Interviewer: A phenylalanine stands out at this site on a bacterial SCP2 domain-containing protein, with the binder touching both its ring and its backbone. The target sequence is: MYENAKQVFEEKIATKIKTDPSKAKAIGALVVFHITGAQQGDWTLDCSKEPAILAEGGTEGAKVEVTMSEEDFVKLANGGLNPQMAFLGGKLKVKGDMGLAIKLGQILT

The starting design, a helical minibinder of 87 residues, is: SRMARLLKIAVKEKEEEIKRYEKDPKVTYKEAKKLLDDTLGRKENVKMLKAMEPGYAKEYQGYIKIIEKFIKRAKKLAAKKEKEENN

Predicted starting complex, target first:
């Protein structure tokens, strides 16, 4: 089980884009994650590249921006939070292309 | 309906969360502000769903009205905690 957002990005998401690149290719766009909380930080997933590039740090011009607290993000990655309920609950906030945000769920879970 | 059931669960979950925050004297301003921000985000997310799924517009609108009551409670809590921490 993952304990923090850095582990989720560097282990779960990095592994997913490496082992199943088709999901990142389907997104095909620049994504920014705003992780809030005690260790707040931005992460960039650039799916416009092949292979997709995951980097710590934010950027401008993302087609979709996702904001989530570290606690909730870790719960999502560990299967303790349903993505639909997180969205309905306001724990997962989306700016930009909602269709791409739905596809992102397949990488995050 | 499945949508009505999902929305009832979401209402119950938020009601219980707000009650826990209101009863806990150790809640900080930062935590109360996060509760408020999440509740505001919930309203914005449901407005998007209402636009995307007009077949459930009445259900979503009813939920938005309930969320507005939750926003008032969360604003009150955040203001109380801000005042306590500035004194």
């Amino acid at each position: 089980m993952y304990e923090n957002a850095k582990q989720v990005f560097e282990e779960k998401i990095a592994t997913k884009i490496k082992t199943d690149p088709s999901k990142a290719k389907a997104i095909g766009a620049l994504v920014v994650f705003h992780i809030t909380g005690a260790q707040q930080g931005d992460w960039t997933l650039d799916c416009s590249k092949e292979p997709a590039i995951l980097a710590e740090g934010g950027t401008e011009g993302a087609k979709v921006e996702v904001t989530m607290s570290e606690e909730d993000f870790v719960k999502l990655a560990n299967g303790g939070l349903n993505p639909q309920m997180a969205f309905l609950g306001g724990k997962l906030k989306v700016k930009g292309d909602m269709g791409l945000a739905i596809k992102l769920g397949q990488i995050l879970t | 309906s499945r949508m009505a059931r999902l929305l009832k669960i979401a209402v119950k979950e938020k009601e219980e969360e707000i009650k826990r925050y209101e009863k806990d004297p150790k809640v900080t301003y930062k935590e109360a502000k996060k509760l408020l921000d999440d509740t505001l985000g919930r309203k914005e997310n449901v407005k998007m769903l209402k636009a995307m799924e007009p077949g459930y517009a009445k259900e979503y609108q009813g939920y938005i009205k309930i969320i507005e009551k939750f926003i008032k409670r969360a604003k009150k809590l955040a203001a109380k905690k801000e005042k306590e921490e500035n004194n």

How do they meet?

Designer: Every structure and binding effect here is a computational prediction rather than a laboratory measurement. The binder's second helix lays Asn45 and Leu49 against that phenylalanine, Phe87. Its Met48 and Met52 touch target Met98, its Arg42 meets target Leu88 and Gly89, and its Lys34 pairs with target Asp72. Each round is compared with the parent sequence, the best design so far.

Interviewer: What's the predicted binding outcome of the binder substitution p.Arg42Lys?

Designer: A large reduction. Arg42 lies against target Leu88 and Gly89 and hydrogen-bonds to the Gly89 backbone. With lysine, no reliable bound arrangement emerges, suggesting that positive charge alone is not what this spot needs.

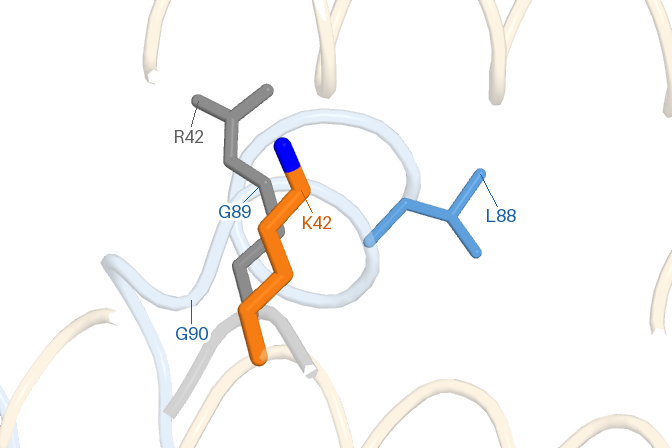
The p.Arg42Lys substitution, old side chain in gray and new in orange, with target Leu88, Gly89 and Gly90 in blue. Here and below, any dashes link polar atoms that lie close in one sampled model; the description keeps to bonds found in a majority of the models.

Interviewer: True or false: p.Gly62Lys weakens predicted binding.

Designer: False, predicted binding strengthens, and this becomes the parent sequence. Neither residue keeps contact with the target, so the interface doesn't explain it. Lysine favors helices more than glycine does and may steady the third helix.

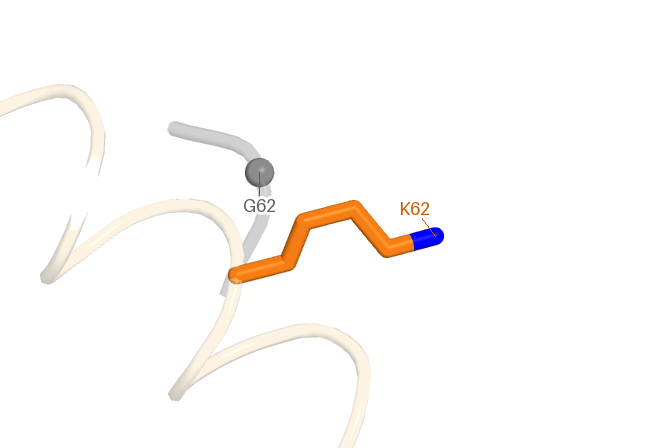
The p.Gly62Lys substitution, with no target residue close enough to draw.

Interviewer: Would p.Lys34His be expected to bind better or worse than the parent sequence?

Designer: Worse. Lys34 forms a salt bridge with target Asp72, despite lying near the target's positive Lys91. Histidine, shorter and mostly neutral, finds no lasting partner. Losing that bridge probably outweighs a new contact between binder Met52 and target Ile102.

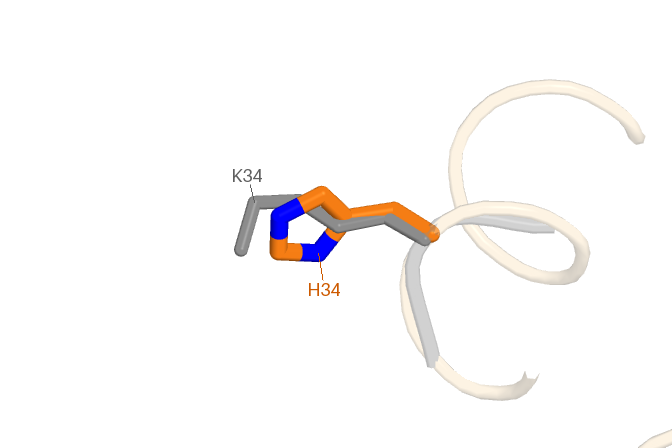
The p.Lys34His substitution, with the old binder overlaid on the new pose and no target residue within drawing range.

Interviewer: What's the predicted outcome of p.Met52Ala?

Designer: A large improvement, and it is carried forward. Alanine gives up the contact with target Met98, while binder Met3, on the first helix, gains one with target Phe87. Removing bulk may let the binder settle more favorably.

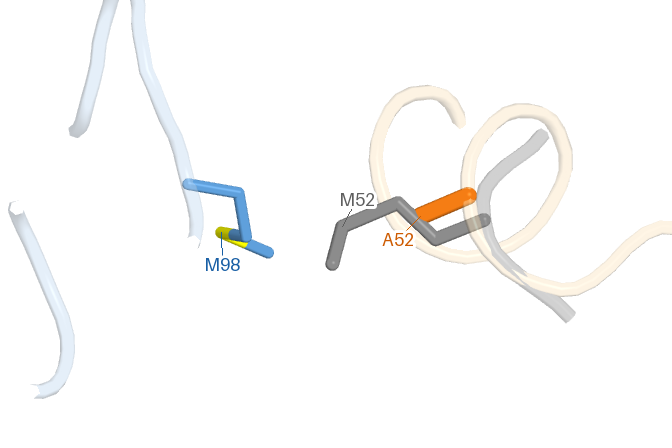
The p.Met52Ala substitution beside target Met98.

Interviewer: True or false: p.Leu7Ser/p.Lys34Glu makes a weaker binder in the predictions.

Designer: True, it is predicted to be much weaker. Leu7 rests on target Leu88, which the small, polar serine only grazes. Glutamate loses the bridge to target Asp72 and could repel it. Binder Met3 also leaves target Phe87. Either substitution, or both, could be responsible.

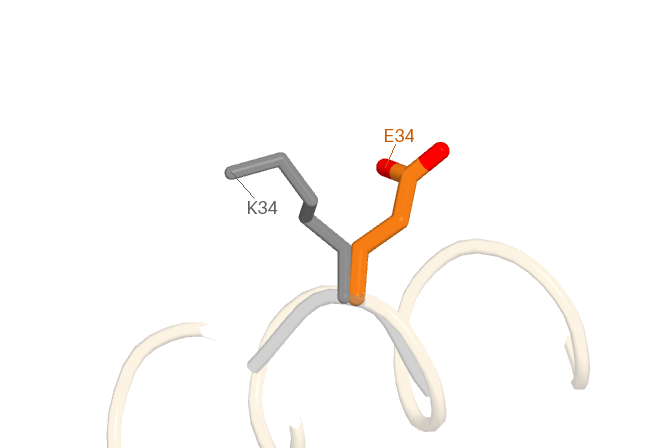
The p.Lys34Glu substitution, with the old binder overlaid on the new pose and no target residue near enough to show.

Interviewer: Is p.Asn45Ile/p.Leu49Glu predicted to bind better or worse?

Designer: Far worse, with no dependable placement on the target. Asn45 hydrogen-bonds to the backbone of target Phe87 and Leu92, which isoleucine's side chain cannot do. Leu49 covers target Phe87 and Met98, an oily surface ill suited to glutamate. Both plausibly hurt.

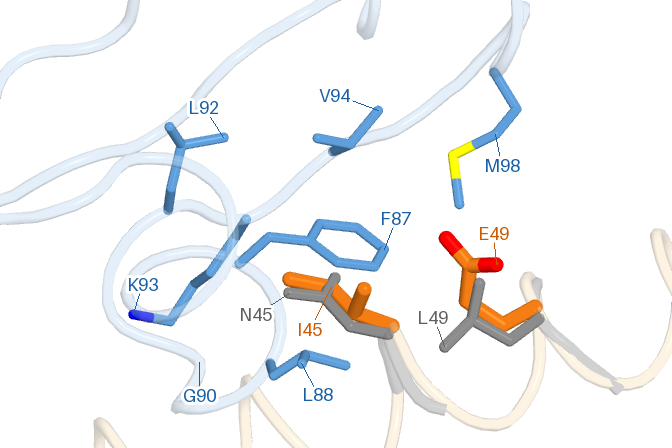
The p.Asn45Ile/p.Leu49Glu variant overlaid on the earlier pose, with target residues including Phe87, Leu92 and Met98.

Interviewer: What does p.Glu17Lys do to computed binding?

Designer: There is no meaningful shift, so the parent sequence stays. Glu17, on the first helix, has no regular target partner. Lysine comes near target Lys91, but the like charges seem to cost little, perhaps because water screens them.

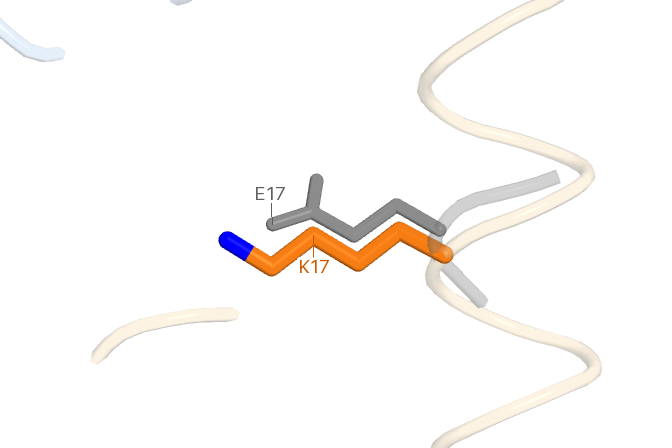
The p.Glu17Lys substitution, with no target residue within drawing range.

Interviewer: True or false: p.Met3Gln/p.Glu13Phe weakens modelled binding.

Designer: True, modelled binding weakens. Met3 sits against target Phe87 and Leu88, whereas glutamine only brushes target Gln84. Phe13 makes fuller contact with target Met85 than glutamate does, but the binder shifts, its Leu6 and Leu7 leave target Leu88, and its Lys34 bridge breaks. The new hydrophobic contacts apparently don't repay those losses.

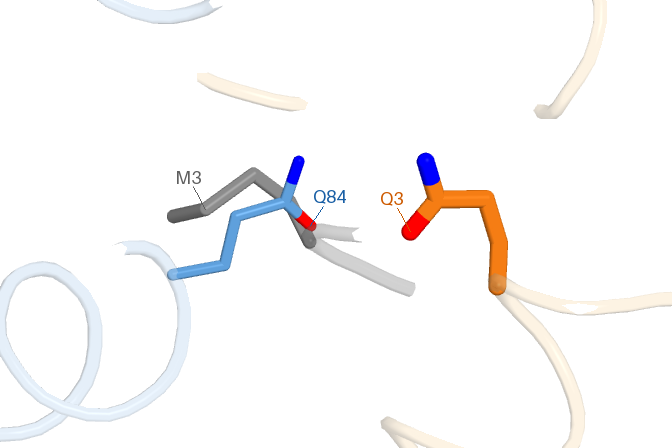
The p.Met3Gln substitution near target Gln84, with the old binder overlaid on the new pose.

Interviewer: Would p.Gly41Asn/p.Leu49His be expected to bind better or worse?

Designer: Far worse, and no convincing complex forms. In the parent sequence, Gly41 skims target Gly90 and Lys93, while Leu49 contacts target Phe87 and Met98. A polar histidine may suit that hydrophobic patch poorly, though its effect can't be separated from the asparagine's.

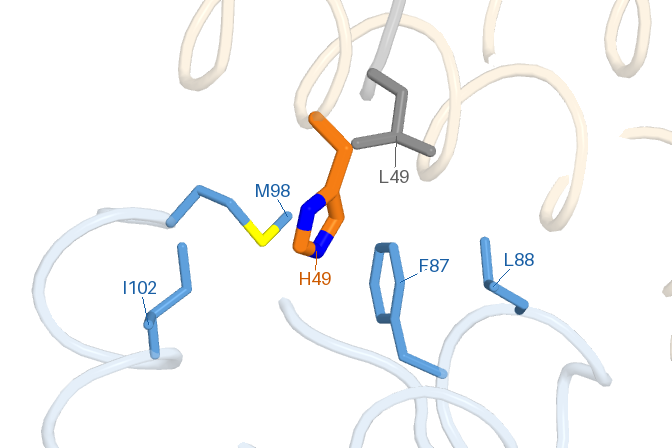
The p.Leu49His substitution with target Phe87, Leu88, Met98 and Ile102.

Interviewer: What's the predicted outcome of p.Leu6Ser/p.Arg42Lys?

Designer: A large reduction. The binder moves, and its position 6 trades target Leu88 for Met85. Arg42 in this parent sequence hydrogen-bonds to the target's Leu88 backbone; lysine loses that bond and hardly reaches Leu88 or Gly89. Lysine is also harmful alone in the first round, so it probably contributes here.

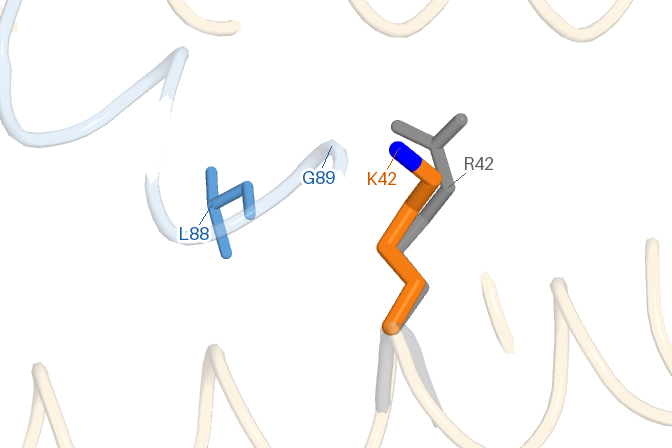
The p.Arg42Lys substitution near target Leu88 and Gly89, with the old binder overlaid on the new pose.

Interviewer: True or false: p.Glu13Phe/p.Leu49Met lowers predicted affinity.

Designer: True, and by a lot. Met49 touches target Phe87 and Met98 just as leucine does, while binder position 13 loses only a faint contact with target Met85. The contacts don't explain so large a drop.

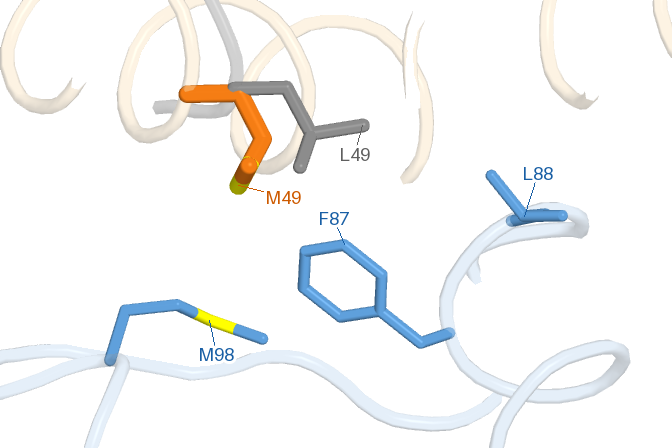
The p.Leu49Met substitution with target Phe87, Leu88 and Met98.

Interviewer: Is p.Leu7Gln/p.Lys34Glu modelled to bind better or worse?

Designer: Far worse, with no trustworthy bound position. The pair replaces a hydrophobic partner of target Leu88 with a polar one and reverses the charge facing target Asp72. That echoes the earlier round at these positions, again without separating them.

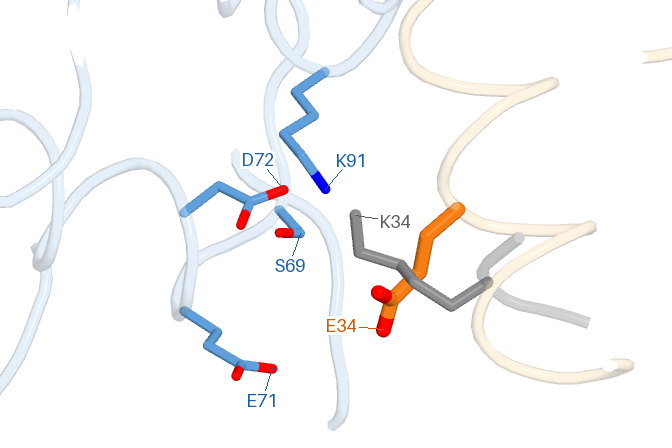
The p.Lys34Glu substitution overlaid on the earlier pose, with target Ser69, Glu71, Asp72 and Lys91.

Interviewer: What's the computed binding outcome of p.Gly41Asp?

Designer: A large reduction. Glycine lightly meets target Gly90 and Lys93; aspartate keeps only a glancing contact with Lys93, without a salt bridge. The binder shifts, pulling its Met3 off target Phe87 and Leu88. A carboxylate may be hard to accommodate beside this loop's backbone.

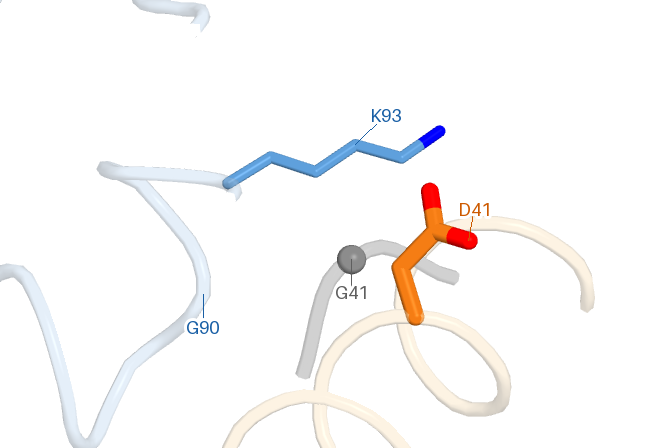
The p.Gly41Asp substitution with target Gly90 and Lys93.

Interviewer: True or false: p.Ala79Lys weakens predicted binding.

Designer: False; it hardly moves, and the substitution isn't kept. Neither residue at this third-helix position engages the target, and both suit a helix, which may be why it matters so little.

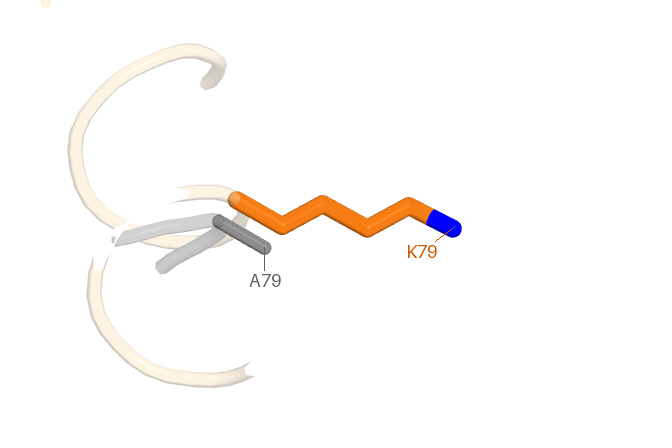
The p.Ala79Lys substitution, with no target residue close enough to draw.

Interviewer: Would p.Ala10Phe/p.Lys34His be expected to bind better or worse?

Designer: Far worse. Phenylalanine presses against target Met85 and Leu88, which alanine scarcely reaches, but histidine again forfeits the bridge to target Asp72. The added contact doesn't rescue the pair, and whether the ring itself helps or harms is unresolved.

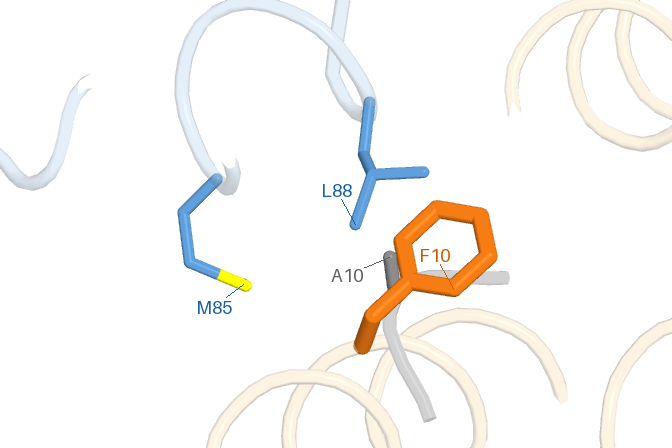
The p.Ala10Phe substitution with target Met85 and Leu88.

Interviewer: What's the predicted outcome of p.Arg2Met/p.Asp37Ile?

Designer: A large reduction. Arg2 grazes target Gln84 and Asp37 grazes target Lys93, while neither replacement holds a contact. Such small losses don't account for the result, though these polar edges may prefer polar neighbors.

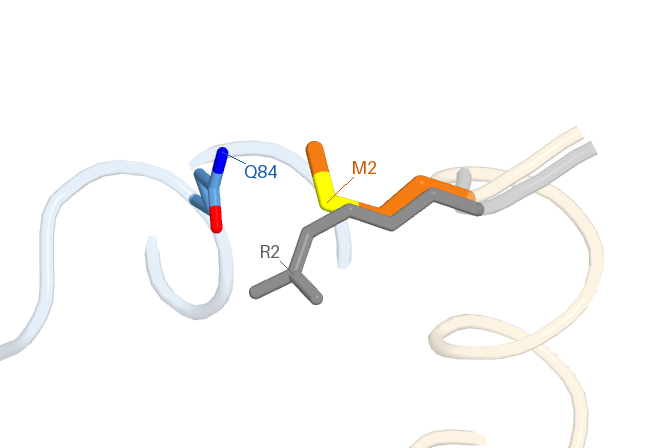
The p.Arg2Met substitution near target Gln84.

Interviewer: True or false: p.Gly41Thr/p.Arg42Met makes a weaker binder in the predictions.

Designer: False, it is predicted to be stronger, and both substitutions join the parent sequence. Threonine fits against target Gly90 and Lys93, where glycine makes little contact. Methionine gives up arginine's hydrogen bond but still covers target Leu88 and Gly89. Binder Leu6 and Ile9 also gain contact with target Met85, and binder Ala10 with target Leu88. Closer, uncharged packing probably helps, but the credit belongs to the pair.

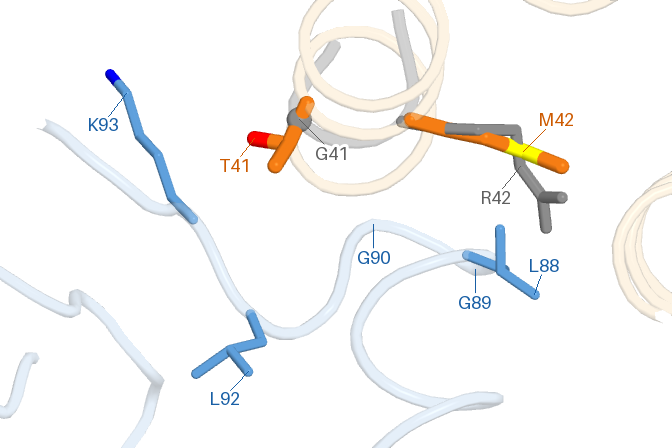
The p.Gly41Thr/p.Arg42Met substitutions with target Leu88, Gly89, Gly90, Leu92 and Lys93.

Interviewer: Is p.Leu49Val predicted to bind better or worse than that parent sequence?

Designer: Neither; about the same, so leucine stays. Valine keeps target Phe87 but no longer reaches Met98, and binder Leu6 loses target Leu88. A smaller branched hydrophobic residue seems adequate here.

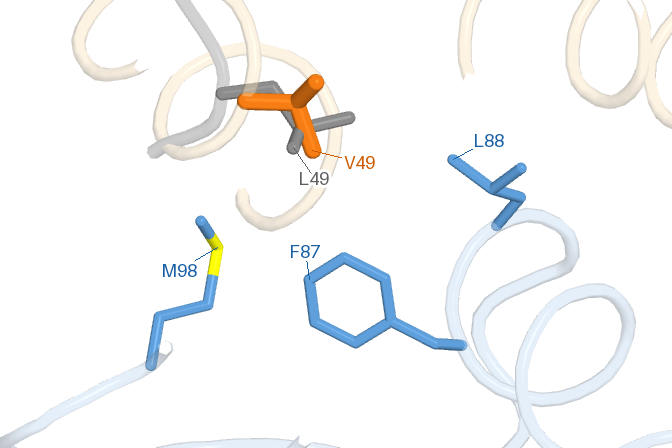
The p.Leu49Val substitution with target Phe87, Leu88 and Met98.

Interviewer: Which design comes out best overall?

Designer: The one carrying p.Gly41Thr/p.Arg42Met/p.Met52Ala/p.Gly62Lys. It is predicted to bind far better than the start, with a confidently modelled interface. Its sequence is: SRMARLLKIAVKEKEEEIKRYEKDPKVTYKEAKKLLDDTLTMKENVKMLKAAEPGYAKEYQKYIKIIEKFIKRAKKLAAKKEKEENN

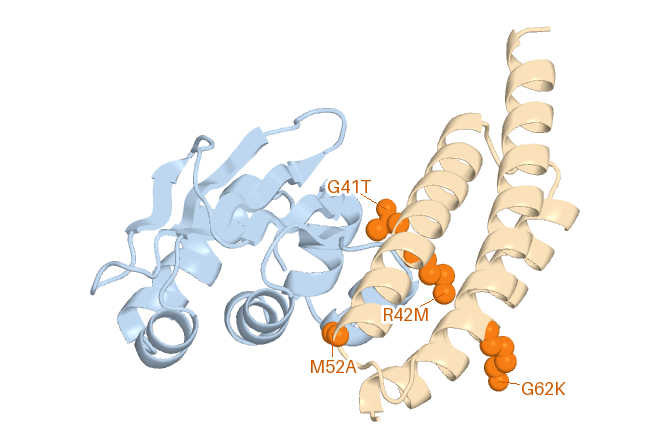
The whole final complex, with the target pale blue, the binder pale orange and side chains that differ from the start as orange spheres.

Interviewer: So what does this target want from a binder?

Designer: The predictions favor hydrophobic cover over target Met85, Phe87, Leu88 and Met98. The binder's first helix supplies Met3, Leu6, Leu7, Ile9 and Ala10, and its second supplies Met48 and leucine or valine at 49. Binder Thr41 and Met42 together follow the target surface from Leu88 to Lys93. For polar anchors, the favored design keeps Asn45 for the backbone of target Phe87 and Leu92, Lys34 for target Asp72, and Asp38 for target Lys91, though Asp38 is never varied. Alanine is preferred to methionine at binder position 52, and lysine to glycine at 62.

In the binder, the predictions argue against histidine at 34, aspartate at 41 and lysine at 42. With less certainty, because the evidence comes from paired substitutions, they also disfavor polar residues at 3, 6, 7 and 49, glutamate at 34, phenylalanine at 13, and hydrophobic replacements for Arg2, Asp37 or Asn45.